Target, a DUF6314 family protein from Salinimonas (possibly a single domain of it): MSKTNRHSMTTPAANTGPKMGRISLTEFVGKWRLTRDIQEHTGGITTFSGEAVLSESDAQLEYRESGRVTLANSKTIHAERIYIWRNGLNGQIDVYFADKRFFHSFSADKPYAEHLCGNDLYKVTYDFTRWPVWESVWQVKGPRKDYTMVSHYAPL

Starting design, a 68-residue minibinder: MEIKKVNGLEYEVEEKDGIVYVIISPEWSISDIADLIEEFVKKGVKKLRISYETPDAPDFPDGLLEEE

The predicted pose of the binder on its target:
């Protein structure tokens, strides 16, 4: 392992991550340690521990996460999923499901979005203020769902 | 594929080469999925693959259970 394989600055500052009003896809390229806590309103917690890899291909990134999910009943499963990230208009990033249907968009100045899937409403807020560590927080509400999902990303 | 139910929710199931494959809709909650897994574990299933019928459920990734 290289002791200095990040091209680190002498003093990390709040403005060393994506700039306000702009996010570049290339800043996300690479491998991220990913942990996720999913807290159901009425008690149970499910966790994920693994990694996310964003790989550049043409003008887009393949987002692939994989790892272990520990359910509230203590059973563990291996899990993975894929999204596609592309540059969008006005400095935003457009996120698509693996079958290329649109999911949501976000940017540094609007780091939030909504997605309606049937009767389930998914709201996300991203936090890039501690770059290169970043988070997403999903609030999920529907007839059978009421939970908060916090995903924490750190560079590997 | 057979159609079965957990918590009043339908799922499709097929066993092939010692793996049980399950397809669920995006409406399933994480608790519903945990209940599904528990039922198969009680039946002695060692390998279970859970997939969404479409990839538009952002709350839970596709899962694979292999032995406890």
């Amino acid at each position: 392992m290289s002791k200095t394989n990040r091209h680190s600055m002498t003093t990390p500052a709040a403005n060393t991550g994506p700039k306000m009003g702009r996010i570049s896809l290339t800043e996300f390229v690479g491998k991220w340690r990913l942990t996720r806590d999913i807290q159901e309103h009425t008690g149970g917690i499910t966790t994920f521990s693994g990694e996310a890899v964003l790989s550049e291909s043409d003008a887009q990134l393949e987002y692939r996460e994989s790892g272990r999910v520990t359910l509230a009943n203590s059973k563990t499963i291996h899990a993975e999923r894929i999204y596609i990230w592309r540059n969008g208009l006005n400095g935003q990033i457009d996120v698509y499901f693996a079958d290329k249907r649109f999911f949501h968009s976000f940017s540094a100045d609007k780091p939030y979005a909504e997605h309606l899937c049937g009767n389930d409403l998914y709201k996300v807020t991203y936090d890039f203020t501690r770059w290169p560590v970043w988070e997403s927080v999903w609030q999920v509400k529907g007839p059978r769902k009421d939970y908060t999902m916090v995903s924490h990303y750190a560079p590997l | 594929m057979e159609i079965k139910k957990v918590n009043g929710l339908e799922y499709e199931v097929e066993e092939k080469d010692g793996i049980v494959y399950v397809i669920i809709s995006p409406e399933w909650s994480i608790s519903d999925i945990a209940d599904l897994i528990e039922e198969f574990v009680k039946k002695g299933v060692k390998k279970l693959r859970i997939s969404y019928e479409t990839p538009d459920a952002p709350d839970f990734p596709d899962g694979l259970l292999e032995e406890e």

The site lay mostly on the target's strands. It offered a hydrophobic patch (Val69, Leu71, Ile77), aromatic residues (Phe97, Phe103, Tyr122, Tyr147), basic side chains (Arg81, Arg101, Arg144, Lys145) and exposed backbone at His78 and Glu80. The binder met it mainly with its first helix, a loop around positions 55 to 62, and the strand that follows.

All structures and binding effects here came from computation, not experiment. Each design was built on the best so far, the current lead, and its changes were kept only if it became the new lead. Changed residues are always the binder's, and the partners they touch are the target's.

The first design was A34T+A57L. Ala34, in the helix, had grazed Leu71 and Asn73, while Ala57, in the loop, had grazed Arg81. Basically, the pair pushed predicted binding nowhere. Thr34 packed on Asn73, and Leu57 packed on Phe97 and Cys117 and made a backbone hydrogen bond to Arg81, but the added contact brought no net benefit.

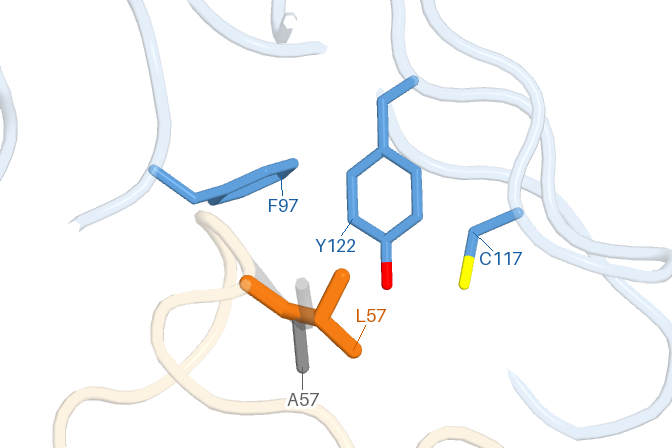
A57L near target Phe97, Cys117 and Tyr122, with the old side chain gray, the new one orange and target residues blue. Only one of the repeated predictions is pictured each time, with dashes for its possible hydrogen bonds; a bond that most other predictions lack is treated as absent in the text.

Next came D56P+D62E+L65Y. Asp56 had packed on Phe97 and formed a salt bridge with Arg101, Asp62 had paired backbone to backbone with Glu80, and Leu65, in the strand, had rested on Ile77. The trio was predicted to improve binding and became the current lead. Pro56 only brushed Phe97, Glu62 kept the pairing, and Tyr65 lay against Lys75. Proline restricts the backbone, so a stiffer loop may have outweighed the lost salt bridge, though no change was tested alone.

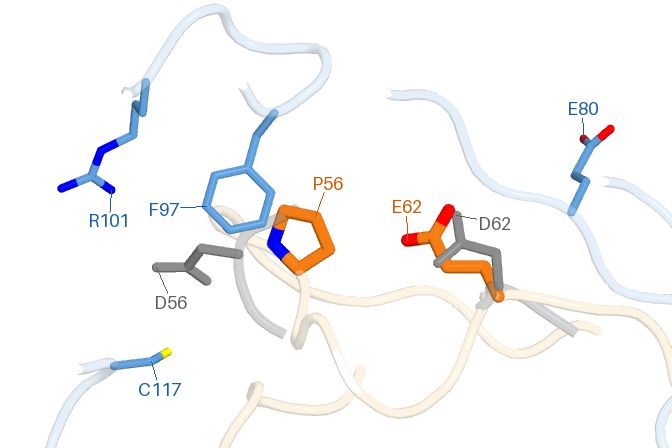
D56P and D62E with target Glu80, Phe97 and Arg101.

P55V+L64V replaced a proline that sat against Arg101 and a leucine whose backbone paired with His78. The predicted call was enhanced binding, making this the current lead. Val55 packed on Phe97 and Asp99, and Val64 kept the pairing. Either could have helped: the first found an aromatic partner, and the second has the beta-branched shape that suits strands.

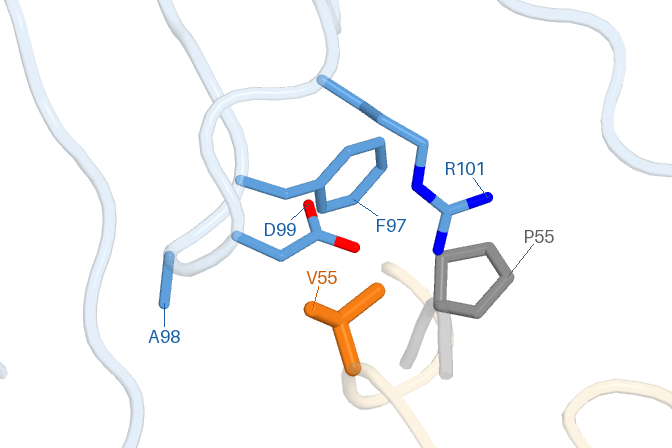
P55V with target Phe97, Ala98, Asp99 and Arg101.

In L9E+V55Y+E66Q, Leu9, on an earlier strand, had packed on Arg144, Val55 had contacted Phe97 and Asp99, and Glu66 had skimmed Thr76. Modelled target engagement was greatly reduced. Glu9 gained a salt bridge with Arg144, but Tyr55 moved to Arg101 and Cys117, and Gln66 had no stable partner. The tyrosine may have been too large for valine's place.

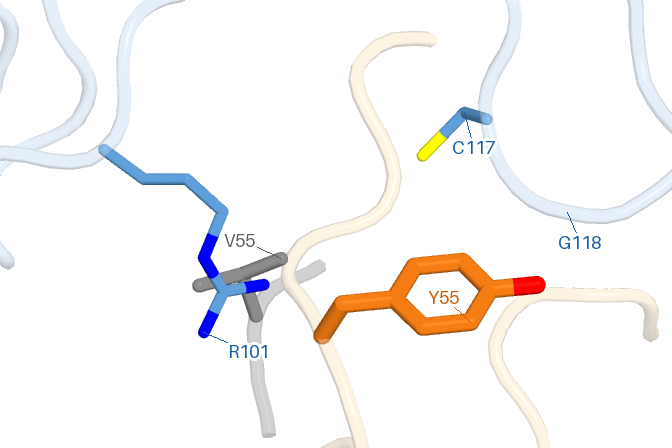
V55Y with target Arg101, Cys117 and Gly118, the old binder laid onto the new pose.

A57G+G63E+Y65A changed Ala57, lightly touching Arg81, Tyr122 and Lys145; Gly63, close to Ile77, His78 and Ala79; and Tyr65, on Lys75. It pushed predicted binding sharply downward. Gly57 and Ala65 made backbone hydrogen bonds to Arg81 and His78, respectively, but Glu63 sat near the like-charged Glu80 and the packing on Lys75 at position 65 vanished. Repulsion and a looser loop were both plausible costs.

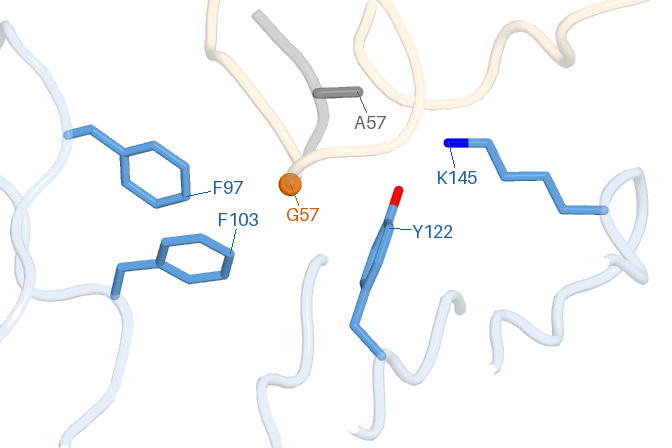
A57G with target Phe97, Phe103, Tyr122 and Lys145.

E27A+D32Q removed two acids: Glu27, in the loop before the helix, had grazed Asp120, Arg144 and Lys145, and Asp32, in the helix, had formed a salt bridge with Arg144. The pair did not move computed binding appreciably. Ala27 stayed peripheral and Gln32 merely brushed Arg144, suggesting that this salt bridge was dispensable.

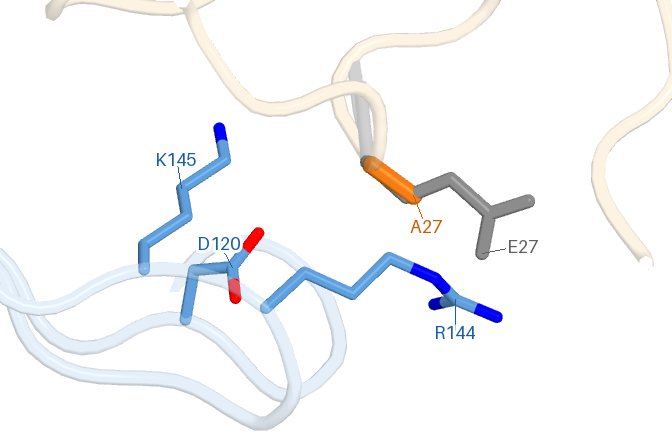
E27A with target Asp120, Arg144 and Lys145.

N7D+E27P+D59E altered two peripheral residues near Arg144 and a closely held one. Asp59 had hydrogen-bonded to Tyr122 and Tyr147, packed on Met149 and formed a salt bridge with Lys145. The predicted call was far weaker binding. No reliable pose emerged, so contacts could not explain the result. Glutamate may have been too long for that polar network, or Pro27 may have distorted its loop.

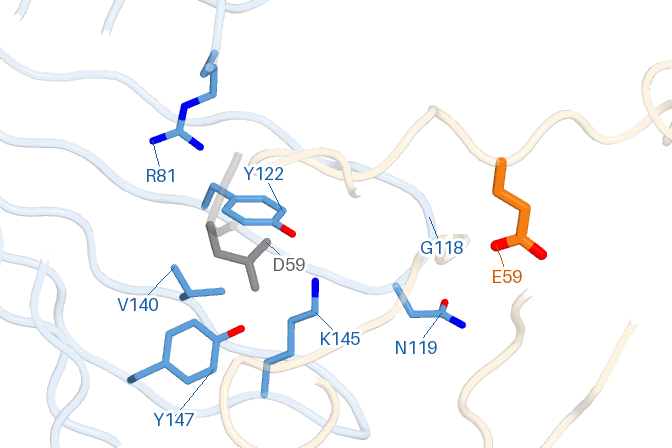
D59E laid onto the earlier design's pose, with target Tyr122, Lys145 and Tyr147.

D59I+Y65H took away the same aspartate, along with the tyrosine on Lys75. Predicted engagement fell. Ile59 packed among Phe103, Tyr122, Trp138, Val140 and Met149, while His65 stayed on Lys75 and hydrogen-bonded to the Thr76 backbone. Hydrophobic packing probably could not replace the aspartate's hydrogen bonds and charge.

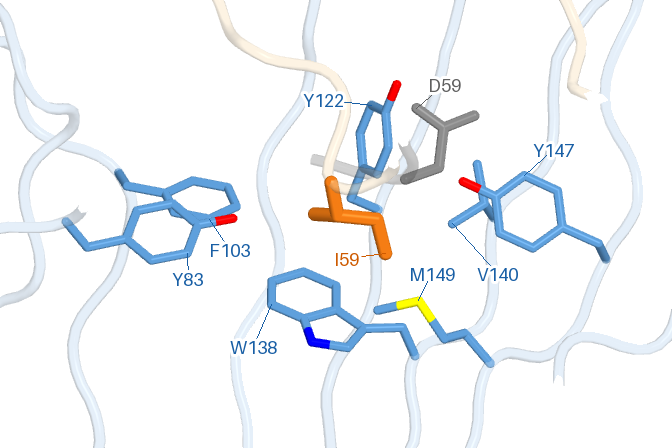
D59I with target Phe103, Tyr122, Trp138, Val140 and Met149.

V55I+E62D+V64E changed the valine on Phe97 and Asp99 and the residues paired with Glu80 and His78. Modelled binding went down. Both pairings survived and Asp62 added a salt bridge with Arg81, but Ile55 shifted to Arg101. Leaving Phe97, or losing valine's strand preference at 64, may have cost more than the bridge returned.

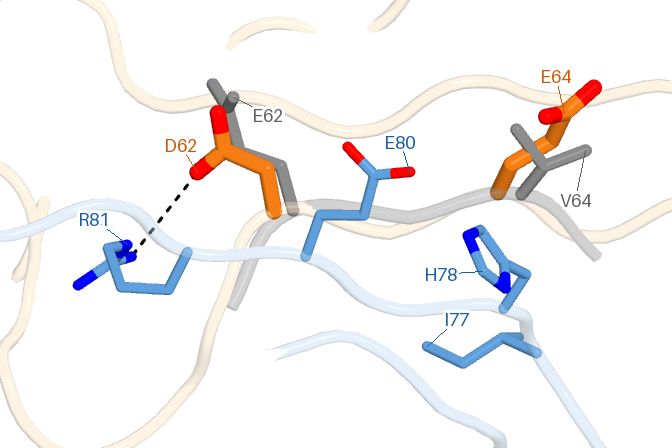
E62D and V64E with target Ile77, His78, Glu80 and Arg81.

In W28M+A57P, Trp28, just before the helix, had made a backbone hydrogen bond to Lys145, and Ala57 had only light contacts around Arg81. The pair improved predicted binding and became the current lead. Met28 just brushed Lys145. The backbones of binder Pro57 and Phe60 now bonded to Arg81, replacing a bond from Pro58, and Val55 added Ala98 to its contacts. Consecutive prolines at 56 to 58 may have preorganized the loop, although Met28 could share the credit.

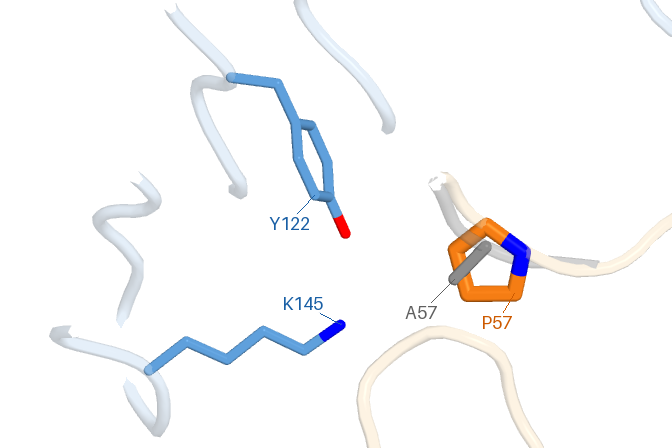
A57P with target Tyr122 and Lys145.

P56E+V64L replaced the proline now resting on Arg81 and the valine paired with His78. The predicted call was a large loss of binding. Both new residues kept those contacts, which therefore explained little, though binder Val55 lost Ala98 and Pro58 lost Phe97. Weaker backbone preferences in the loop and strand were a possible cause.

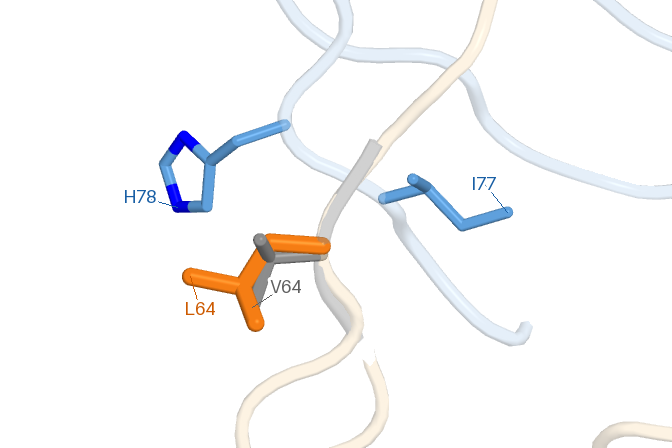
V64L with target Ile77 and His78.

E27K+P57W+P58Y changed the peripheral Glu27, Pro57 at Arg81, and Pro58, which had nestled against Phe97, Phe103 and Tyr122. Computed engagement dropped steeply. Lys27 remained marginal, Trp57 packed on Phe97 and Cys117, and Tyr58 made a backbone bond to Arg81 but lacked the proline's aromatic packing. The large rings probably displaced the loop, since binder Phe60 also left Val69.

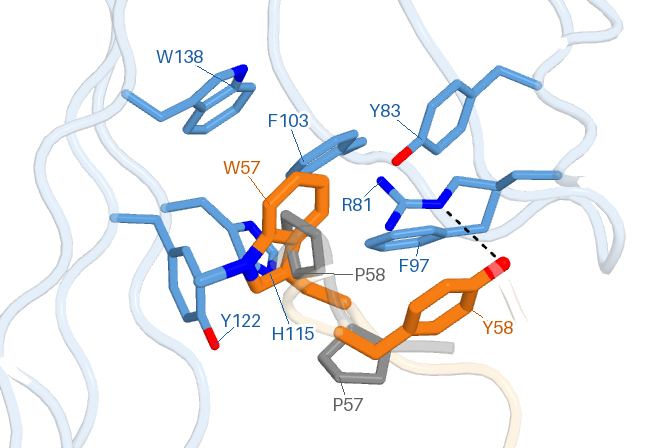
P57W and P58Y with target Arg81, Phe97, Phe103 and Tyr122.

E27S+T54I involved Glu27 again, grazing Asp120, Arg144 and Lys145, and loop residue Thr54, grazing Asp99 and Arg101. It left predicted binding about level. Ser27 stayed at the margin and Ile54 packed on Asp99, a charged partner with little to offer a hydrophobic side chain.

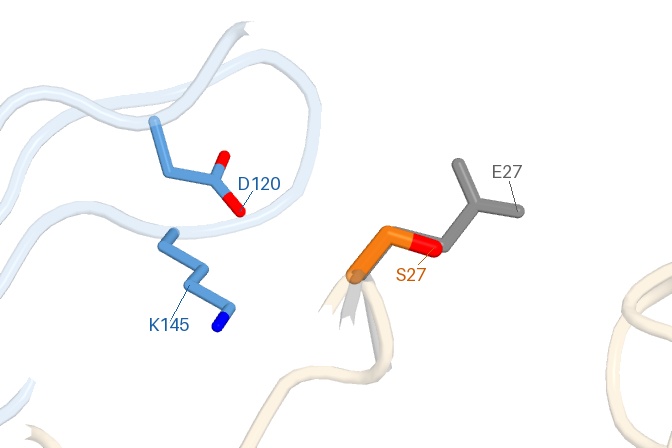
E27S with target Asp120 and Lys145.

L9N+P56I replaced the leucine on Arg144 and the proline on Arg81. It was predicted to impair binding. Both contacts persisted and Ile56 added a backbone hydrogen bond to Tyr83, but binder Val55 lost Ala98 and Asp99. This again suggested that Pro56 helped position its neighbors.

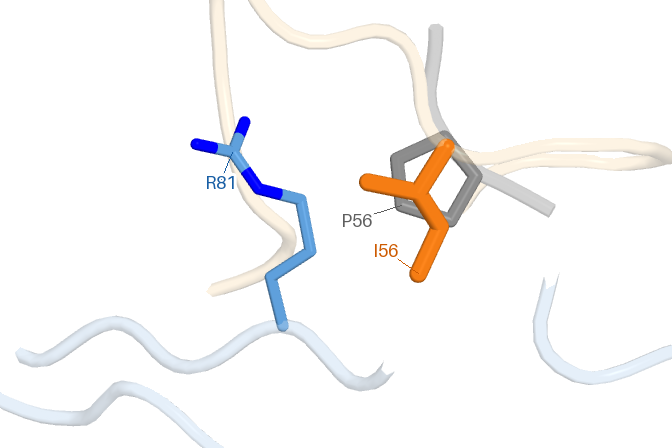
P56I with target Arg81.

In F60Y+E62Y, Phe60 had covered Val69, Leu71 and Ile77 and bonded through its backbone to Arg81, while Glu62 had paired with Glu80. The predicted call was much weaker binding. Tyr62 preserved the pairing, but Tyr60 kept only Val69. Its hydroxyl was probably a poor match for the hydrophobic patch, though Tyr62 may also have contributed.

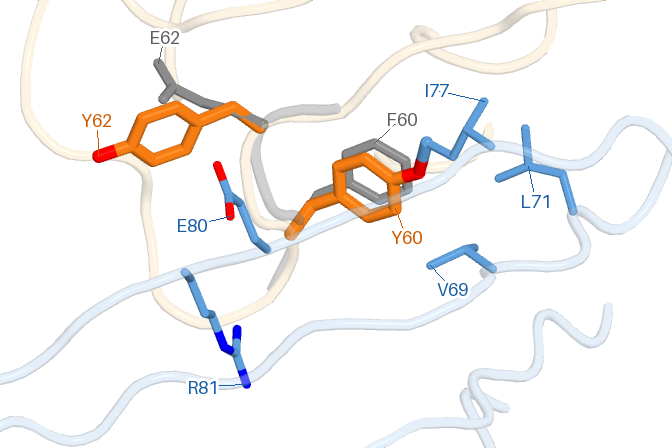
F60Y and E62Y with target Val69, Leu71, Ile77, Glu80 and Arg81.

S29Q+G63H enlarged Ser29, which had packed on Arg144 just before the helix, and Gly63, which had skimmed the strand around His78. Modelled engagement was strongly reduced. His63 packed on Ile77 and Gln29 made only glancing contacts, while binder Ile30 lost Tyr147 and Ser31 lost its hydrogen bond to Glu40. Either position may have needed a small residue.

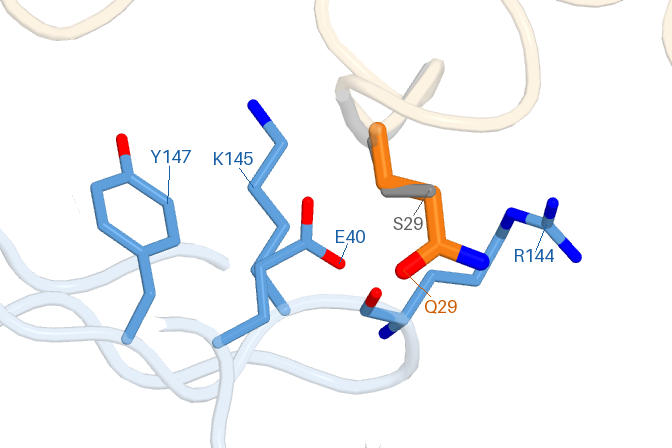
S29Q with target Glu40, Arg144, Lys145 and Tyr147.

V55P+P56D restored two starting residues in place of the valine on Phe97, Ala98 and Asp99 and the proline on Arg81. This pushed predicted binding downward. Pro55 kept Phe97 and Asp99, Asp56 only grazed Tyr83 and Phe97, and binder Phe60 lost its bond to Arg81. The reversal supported a contribution from Val55 and Pro56 together, without separating them.

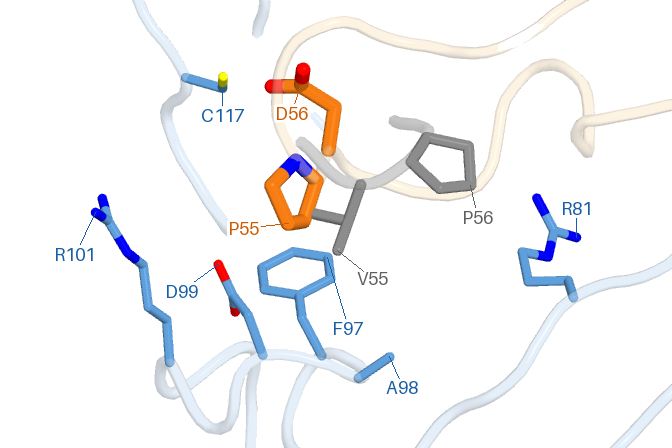
V55P and P56D with target Arg81, Phe97, Ala98 and Asp99.

The best design overall carried W28M+P55V+D56P+A57P+D62E+L64V+L65Y. It was predicted to bind far better than the start, with a confidently modelled interface.

Final sequence: MEIKKVNGLEYEVEEKDGIVYVIISPEMSISDIADLIEEFVKKGVKKLRISYETVPPPDFPEGVYEEE

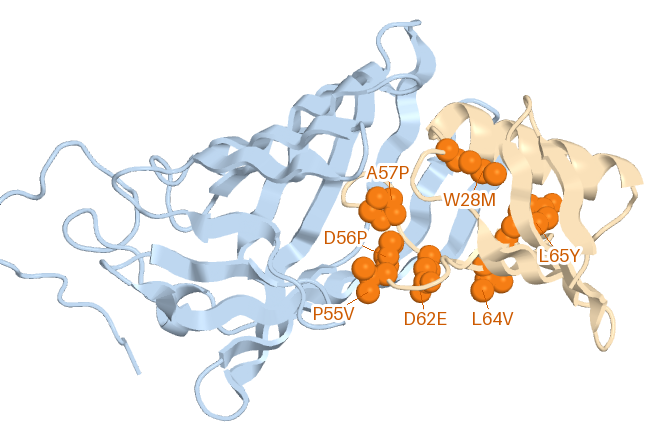
The final complex, with the target pale blue, the binder pale orange and the side chains that differ from the start as orange spheres.

Although changes were always tested in groups, the predictions favored a stiff, compact binder loop: Val55 against target Phe97, prolines at 56 and 57 beside target Arg81, and Pro58 among the target's aromatic rings. They favored the short, acidic Asp59 for target Tyr122, Tyr147 and Lys145, and the nonpolar ring of Phe60 for target Val69, Leu71 and Ile77. Beyond the loop, the preferred binder paired its backbone with target Glu80 and His78 through Glu62 and Val64, with glycine between them and Tyr65 on target Lys75. Its helix, following a small Ser29, set Ile30 on target Ile38, Thr46 and Tyr147, and Ile37 on target Lys75 and Ile77.

Binder positions 27, 32, 34 and 54 tolerated some substitution. The predictions disfavored designs that removed the prolines at 56 to 58, put large rings at 55 or 58, replaced Asp59 or Phe60, or added a side chain at 63. Extra salt bridges did not rescue designs that disturbed the loop's fit.